Client: The target is a phage head-tail adapter protein from the Terrabacteria group: MEFNEFKDRANFFHYVNEGPYPDDQEERNLYGCFCKLYNPSMKDREVLKATDKTICVTLIMRDPQEDYVPETNHIVKIDKRLYGNKLFNIEEIRQDTPDRNYITMVLSEV

The starting binder is a nanobody: EVQLVESGGGLVQAGGSLRLSCAASGFTRRPSSTDWYRQAPGKQRVVVASIYRNGSAEYSNSVKGRFTISRDNAKNTVYLQMNSLKPEDTAVYYCAALVKEPSGDHPQYWGQGTQVTVSS

Here is the predicted structure of the unmutated complex.
């Protein structure tokens, strides 16, 4: 791999409303794992064209199976210097390699 | 109820070794992962090693090849074997466990931390 092993950290969240008011949202942790990060492929960039995104990154992680099922309304935080204060949307989720149970996500900055 | 208790920290010379333990109690399900974090003075807390439910282990670049995470299911304990210690490994080390609830949420539980100091 060009510049990646499973050495970076990603955390996955969703927001829930915990009270009677619209601004009572809480961030709920859904999962966390080591991951690989890549520049998006040309195919992945086509997925992002309609979204007007400023930063795009491709993330690969081991498939957590029953422990976590990613959905496109989940939010990702990446613990890496240039990404550390940013929130990411999941634009696409796919399984690329049947022999290793990995999943790939195309991420865009919120 | 649910508790994680770290032990094994201390003062060690550079090049030395320590083994940290994280004893878990009160959990009704096996964690999806158990992780070791460290926080050096004046820095943010960062993860250095994880062990997942299936036994797979992964490491940050800063410790890969020197640290080994392992699990003893009979003792409900996760270990971090730290070899070839360097002064930059000086930090408070925390154990954390990520446990799935039926709702799909994964609350994270933390230990109290154990100090590791590596002298030159």
């Amino acid at each position: 791999m060009e510049f990646n092993e499973f050495k970076d950290r990603a955390n996955f969240f969703h927001y829930v409303n915990e009270g009677p008011y619209p601004d009572d949202q809480e961030e709920r942790n859904l999962y966390g794992c080591f991951c690989k990060l890549y520049n998006p492929s040309m195919k992945d960039r086509e997925v992002l064209k309609a979204t007007d995104k400023t930063i795009c990154v491709t993330l690969i992680m081991r498939d957590p199976q029953e422990d976590y099922v990613p959905e496109t309304n989940h939010i990702v935080k990446i613990d890496k210097r240039l990404y550390g204060n940013k929130l990411f949307n999941i634009e696409e989720i796919r399984q690329d390699t049947p022999d290793r149970n990995y999943i790939t996500m195309v991420l865009s900055e919120v | 109820e649910v508790q994680l208790v770290e032990s094994g920290g201390g003062l060690v010379q550079a090049g030395g070794s320590l083994r940290l333990s994280c004893a878990a109690s009160g959990f009704t399900r096996r964690p999806s992962s158990t992780d070791w974090y460290r926080q050096a003075p004046g820095k943010q807390r960062v993860v250095v090693a994880s062990i997942y439910r299936n036994g797979s282990a992964e490491y940050s670049n800063s410790v890969k090849g020197r640290f080994t995470i392992s699990r003893d299911n009979a003792k409900n304990t996760v270990y971090l074997q730290m070899n070839s210690l360097k002064p930059e490994d000086t930090a408070v080390y925390y154990c954390a466990a990520l446990v799935k609830e039926p709702s799909g949420d994964h609350p994270q539980y933390w230990g109290q931390g154990t100090q590791v100091t590596v002298s030159s």

How does it sit?

Consultant: Every structure and outcome here is a computed prediction, plausible but not confirmed by measurement. Numbering runs sequentially along each chain, not by an antibody scheme.

The nanobody covers several strands and neighbouring loops. Its Val47, Ser50, Tyr52 and Glu58 surround target Phe34, while its CDR3 lies along target Arg28 to Tyr31. Binder Asp35, Arg53, Glu58 and Asp105 form salt bridges with target Arg9, Asp67, Arg62 and Arg28, respectively.

Client: What does S50W do in CDR2?

Consultant: It is predicted to diminish binding sharply. Binder Ser50 hydrogen-bonds to target Arg9 and rests against Phe34, whereas the mutant has no reliable placement. Tryptophan is probably too large for that space.

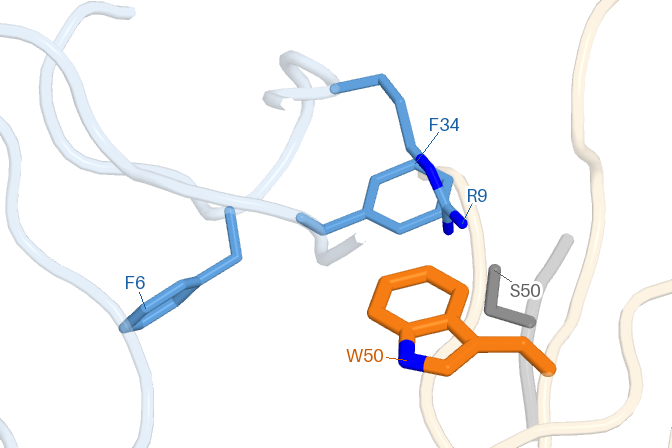
S50W beside target Phe6, Arg9 and Phe34, with the old side chain gray, the new one orange and target residues blue. The close-ups each come from a single predicted structure, whose polar contacts are dashed; only those that persist from model to model count as bonds in the text.

Client: And Y52L in CDR2 with L98F in CDR3?

Consultant: The pair is predicted to diminish binding greatly. Binder Tyr52 touches target Cys33 and hydrogen-bonds to the Phe34 backbone, while binder Leu98 meets target Tyr31. No dependable pose emerges, and either the missing hydroxyl or the added ring could be responsible.

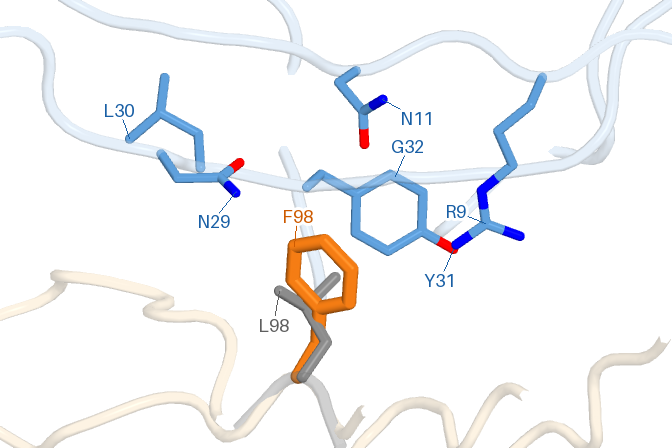
L98F near target Arg9, Asn11 and Asn29 to Gly32.

Client: What about D35T in CDR1 with S50W?

Consultant: This is also predicted to diminish binding severely, leaving the pose uncertain. Threonine cannot reproduce binder Asp35's salt bridge to target Arg9, but S50W is damaging alone, so the cost of D35T is unknown.

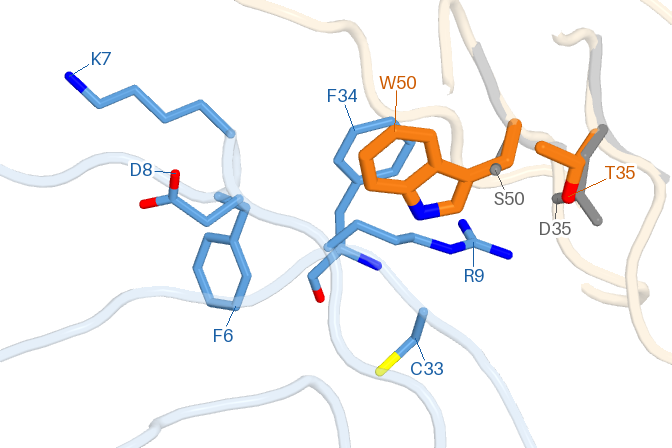
S50W and D35T, laid onto the earlier pose, near target Arg9, Cys33 and Phe34.

Client: How do R53K and E58L fare in CDR2?

Consultant: Together they are predicted to diminish binding steeply, with no trustworthy pose. Lysine keeps the charge that pairs with target Asp67 but changes its geometry, while leucine removes the charge that pairs with target Arg62. Their effects cannot be separated.

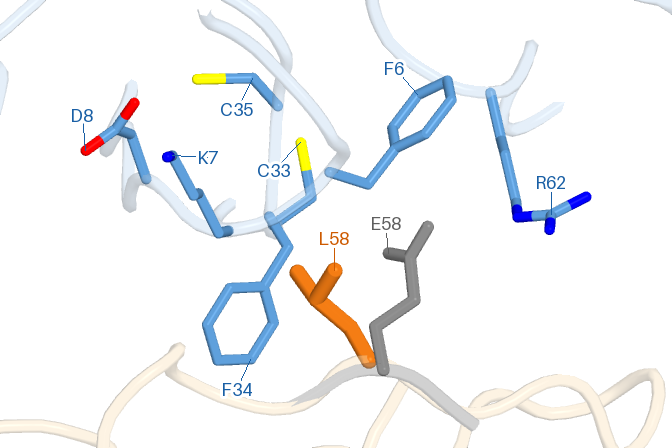
E58L, laid onto the earlier pose, near target Phe6, Phe34 and Arg62.

Client: What happens with H106Y in CDR3?

Consultant: Predicted binding diminishes greatly. Binder His106 nestles against target Leu30 and Asp67, hydrogen-bonding to their backbones, and its own backbone bonds to target Asn29. The mutant cannot be placed confidently, suggesting that tyrosine fits this arrangement poorly.

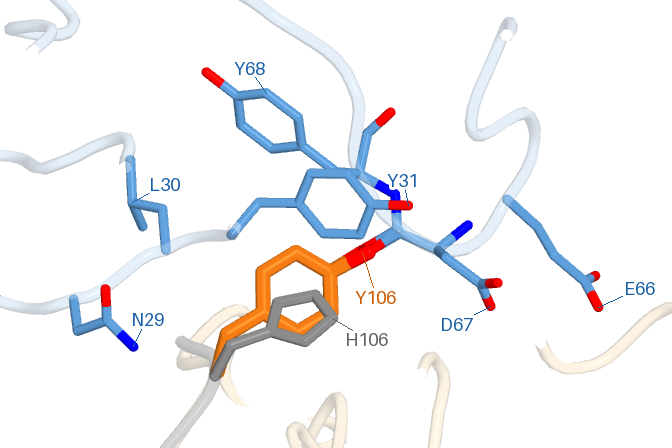
H106Y near target Asn29, Leu30, Tyr31 and Asp67.

Client: And Y52V alone?

Consultant: It is predicted to diminish binding heavily, and no clear pose remains. Valine presumably lacks the reach to touch target Cys33, and its side chain cannot hydrogen-bond to the Phe34 backbone.

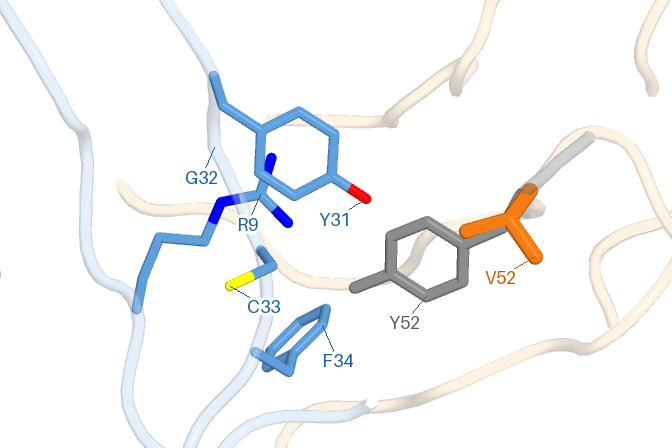
Y52V near target Gly32, Cys33 and Phe34.

Client: What does S32K do in CDR1?

Consultant: That substitution is predicted to diminish binding sharply. Binder Ser32 hydrogen-bonds to target Asp67 at close range. Lysine offers a complementary charge, yet yields no convincing pose, perhaps because it is too long.

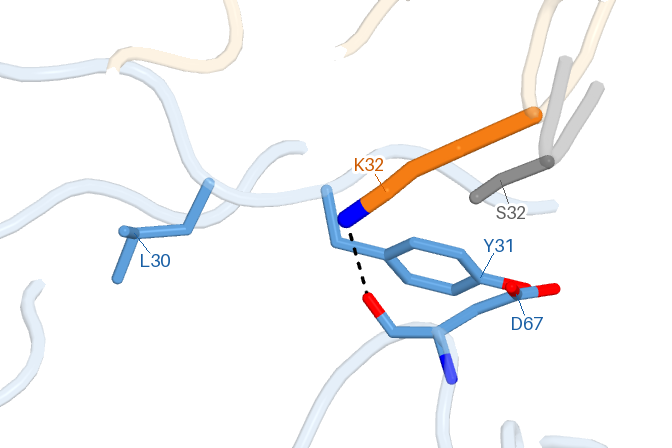
S32K near target Leu30, Tyr31 and Asp67.

Client: How about G104L in CDR3?

Consultant: Binding is predicted to diminish greatly, with no settled pose. Binder Gly104 only grazes target Leu30, so contacts do not explain this. The loop may need glycine's backbone flexibility.

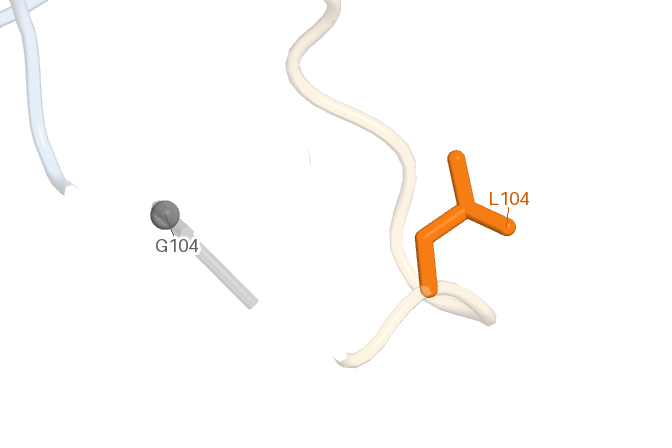
G104L, laid onto the earlier pose, with no target residue close enough to draw.

Client: And S50R with L98N?

Consultant: They are predicted to diminish binding severely, and the placement is unreliable. Arginine would bring bulk and like charge toward target Arg9, while asparagine would offer target Tyr31 a less hydrophobic partner. Either could matter. The starting design remains the running best.

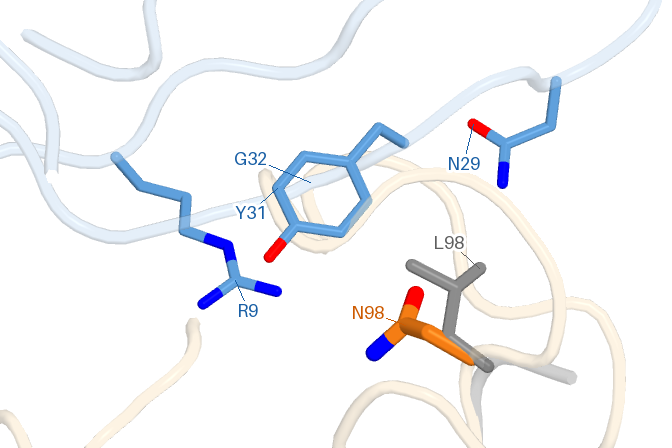
L98N, laid onto the earlier pose, near target Arg9, Asn29, Tyr31 and Gly32.

Client: What about E58D?

Consultant: It is predicted to boost binding, and becomes the running best. The shorter acid gives up target Phe6 but keeps the Phe34 contact and the Arg62 salt bridge. Binder Tyr52 and Ser56 now also press against that arginine, suggesting that CDR2 settles closer.

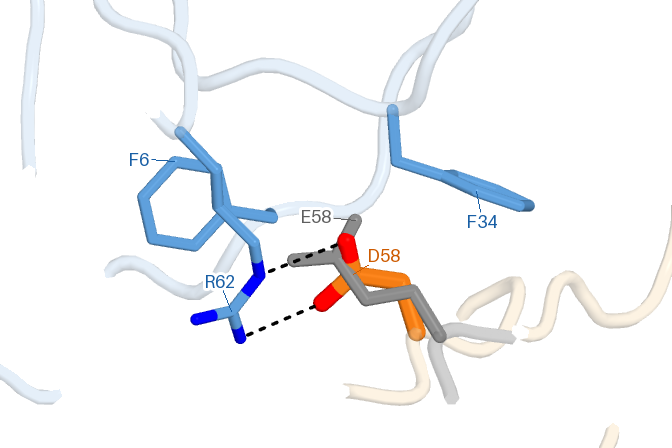
E58D near target Phe6, Phe34 and Arg62.

Client: With E58D carried forward, what does Y59F do in CDR2?

Consultant: It is predicted to diminish binding. Either ring merely brushes target Phe6, Lys7 and Phe34. Elsewhere, target Asp67 loses its hydrogen bond with binder Ser32 and its contact with binder His106, though the local contacts do not show why.

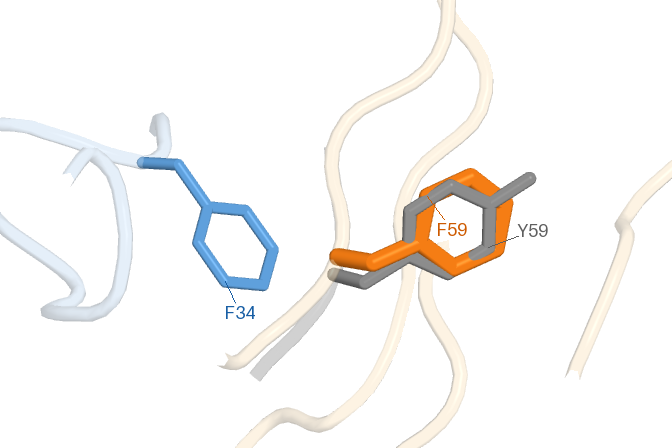
Y59F near target Phe34.

Client: And S32T with H106Y?

Consultant: Predicted binding diminishes. Binder Thr32 still touches target Asp67 but lacks serine's hydrogen bond. Binder Tyr106 retains only packing against target Leu30, without histidine's hydrogen bonds. Both positions lose polar contacts, so neither takes sole blame.

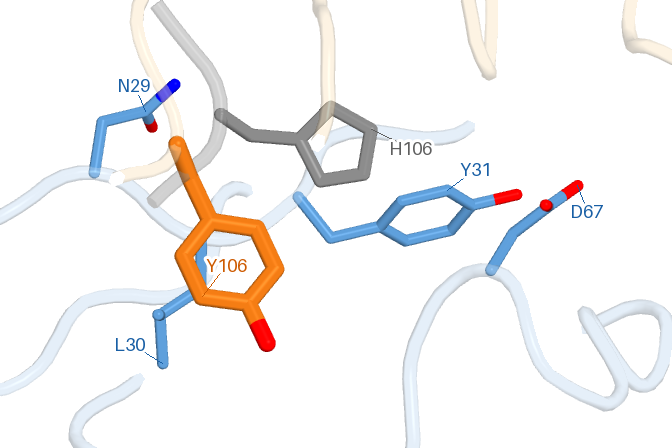
H106Y near target Asn29, Leu30, Tyr31 and Asp67.

Client: How does S50R with H106M fare?

Consultant: This mutant is predicted to diminish binding drastically, and has no credible pose. Arginine may crowd target Arg9, while methionine's side chain cannot replace histidine's hydrogen bond to the target Leu30 backbone.

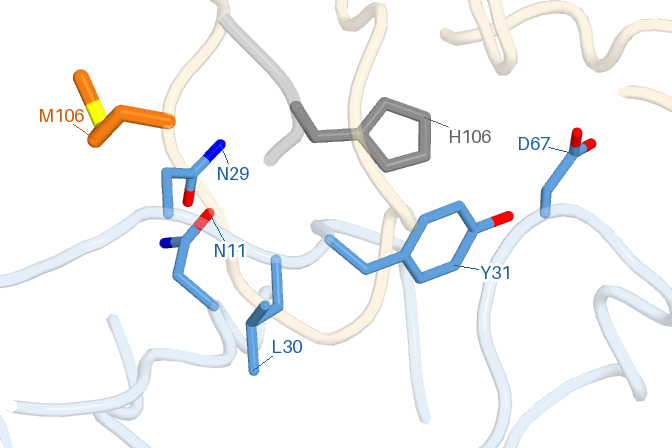
H106M, laid onto the earlier pose, near target Asn29, Leu30, Tyr31 and Asp67.

Client: What about H106F alone?

Consultant: It is predicted to diminish binding. Binder Phe106 still lies against target Leu30 and Tyr31 and keeps a backbone hydrogen bond to Asn29. However, the bonds to the target's Asn29 and Leu30 backbones disappear, as does the Asp67 contact. An aromatic ring alone seems insufficient.

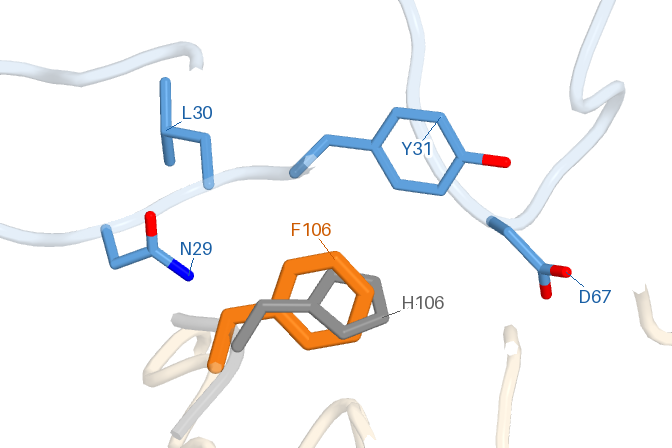
H106F near target Asn29, Leu30, Tyr31 and Asp67.

Client: And S50L with L98S?

Consultant: The combination is predicted to diminish binding greatly, leaving no reliable pose. Leucine may overfill the space by target Arg9 and Phe34, while serine may forfeit binder Leu98's packing against target Tyr31 and Gly32.

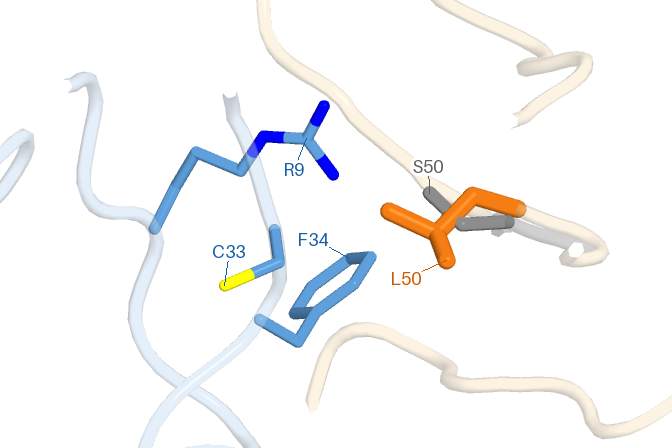
S50L, laid onto the earlier pose, near target Arg9, Cys33 and Phe34.

Client: What happens with S50W and H106M?

Consultant: Binding is predicted to diminish sharply, again without a dependable pose. The side-chain hydrogen bonds to target Arg9 and Leu30 are both at risk. Since S50W alone undermines the starting design, this says little about methionine.

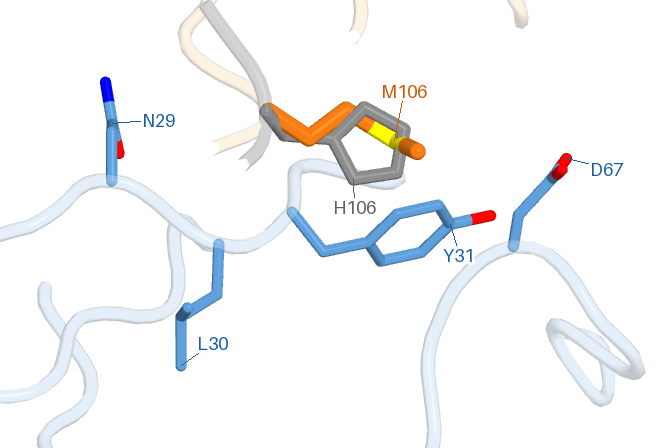
H106M near target Asn29, Leu30, Tyr31 and Asp67.

Client: How about S33A in CDR1 with S50A?

Consultant: The pair is predicted to boost binding, and both join E58D in the running best. Binder Ser33 only skims target Gly32, and Ala33 has no consistent contact. Binder Ala50 stays against target Phe34 without the Arg9 hydrogen bond, so small size apparently matters more than that bond. Neither substitution can be credited alone.

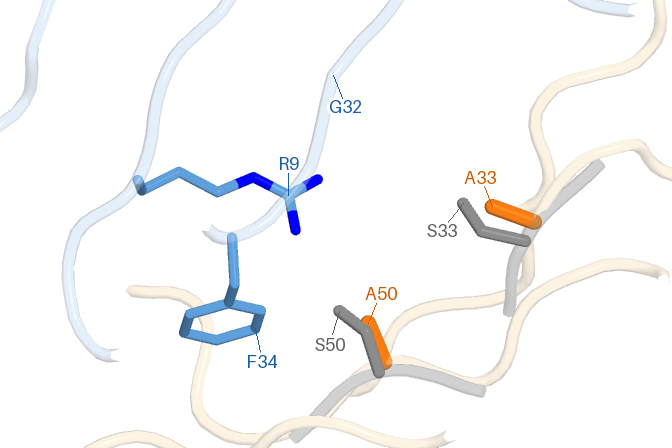
S50A and S33A near target Arg9, Gly32 and Phe34.

Client: What does Y59D do?

Consultant: It is predicted to boost binding, and is carried into the running best. Where tyrosine makes glancing contacts, binder Asp59 forms a salt bridge and a backbone hydrogen bond with target Lys7. Binder Ser60 also meets target Phe34. These gains apparently outweigh the loss of binder Lys64's salt bridge to target Glu5, binder Asp105's hydrogen bond to target His14, and binder His106's backbone pairing with target Asn29.

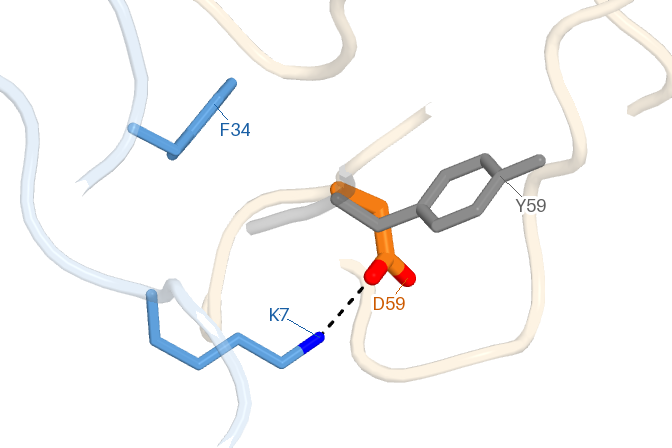
Y59D near target Lys7 and Phe34.

Client: And S56R with D59Q, both in CDR2?

Consultant: Predicted binding is essentially unchanged, so the running best stands. Binder Gln59 loses the bonds to target Lys7. Binder Arg56 lies against target Arg62 despite their like charges, while binder Tyr52 loses contact with it. The contacts do not explain why this costs so little.

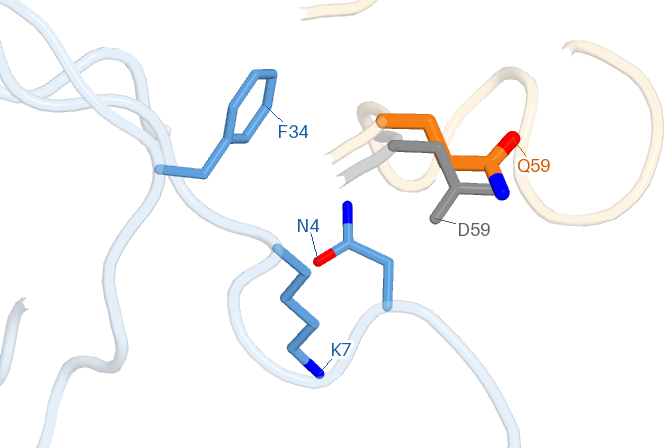
D59Q near target Asn4, Lys7 and Phe34.

Client: Which design is best overall?

Consultant: The one carrying S33A, S50A, E58D and Y59D. Together they are predicted to boost binding greatly over the start, although the modelled interface is only moderately confident. Its sequence is: EVQLVESGGGLVQAGGSLRLSCAASGFTRRPSATDWYRQAPGKQRVVVAAIYRNGSADDSNSVKGRFTISRDNAKNTVYLQMNSLKPEDTAVYYCAALVKEPSGDHPQYWGQGTQVTVSS

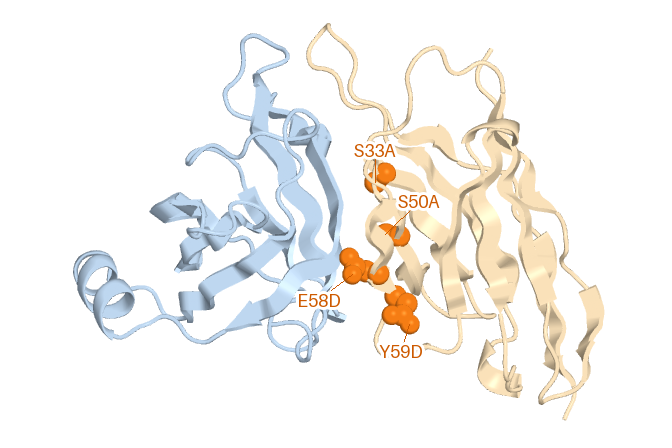
The whole final complex, with the target pale blue, the binder pale orange and side chains that differ from the start as orange spheres.

Client: So what does this target want from a binder?

Consultant: The predictions favor close packing around target Phe34, bordered by complementary charges. On the binder, that means a small residue at 50, tyrosine at 52 and aspartate at 58 facing target Arg62. Aspartate at 59 suits target Lys7, though glutamine is tolerated alongside S56R.

They also favor keeping binder Ser32 by target Asp67, binder His106 by target Leu30, and Gly104 in CDR3. Binder Asp35, Arg53 and Leu98 supply an acid, a base and a hydrophobic contact for target Arg9, Asp67 and Tyr31, although no mutant isolates their contributions.

The changes to avoid are bulk at binder positions 50 and 104, lysine at 32, aliphatic replacements for Tyr52, phenylalanine at 59, and larger rings in place of His106.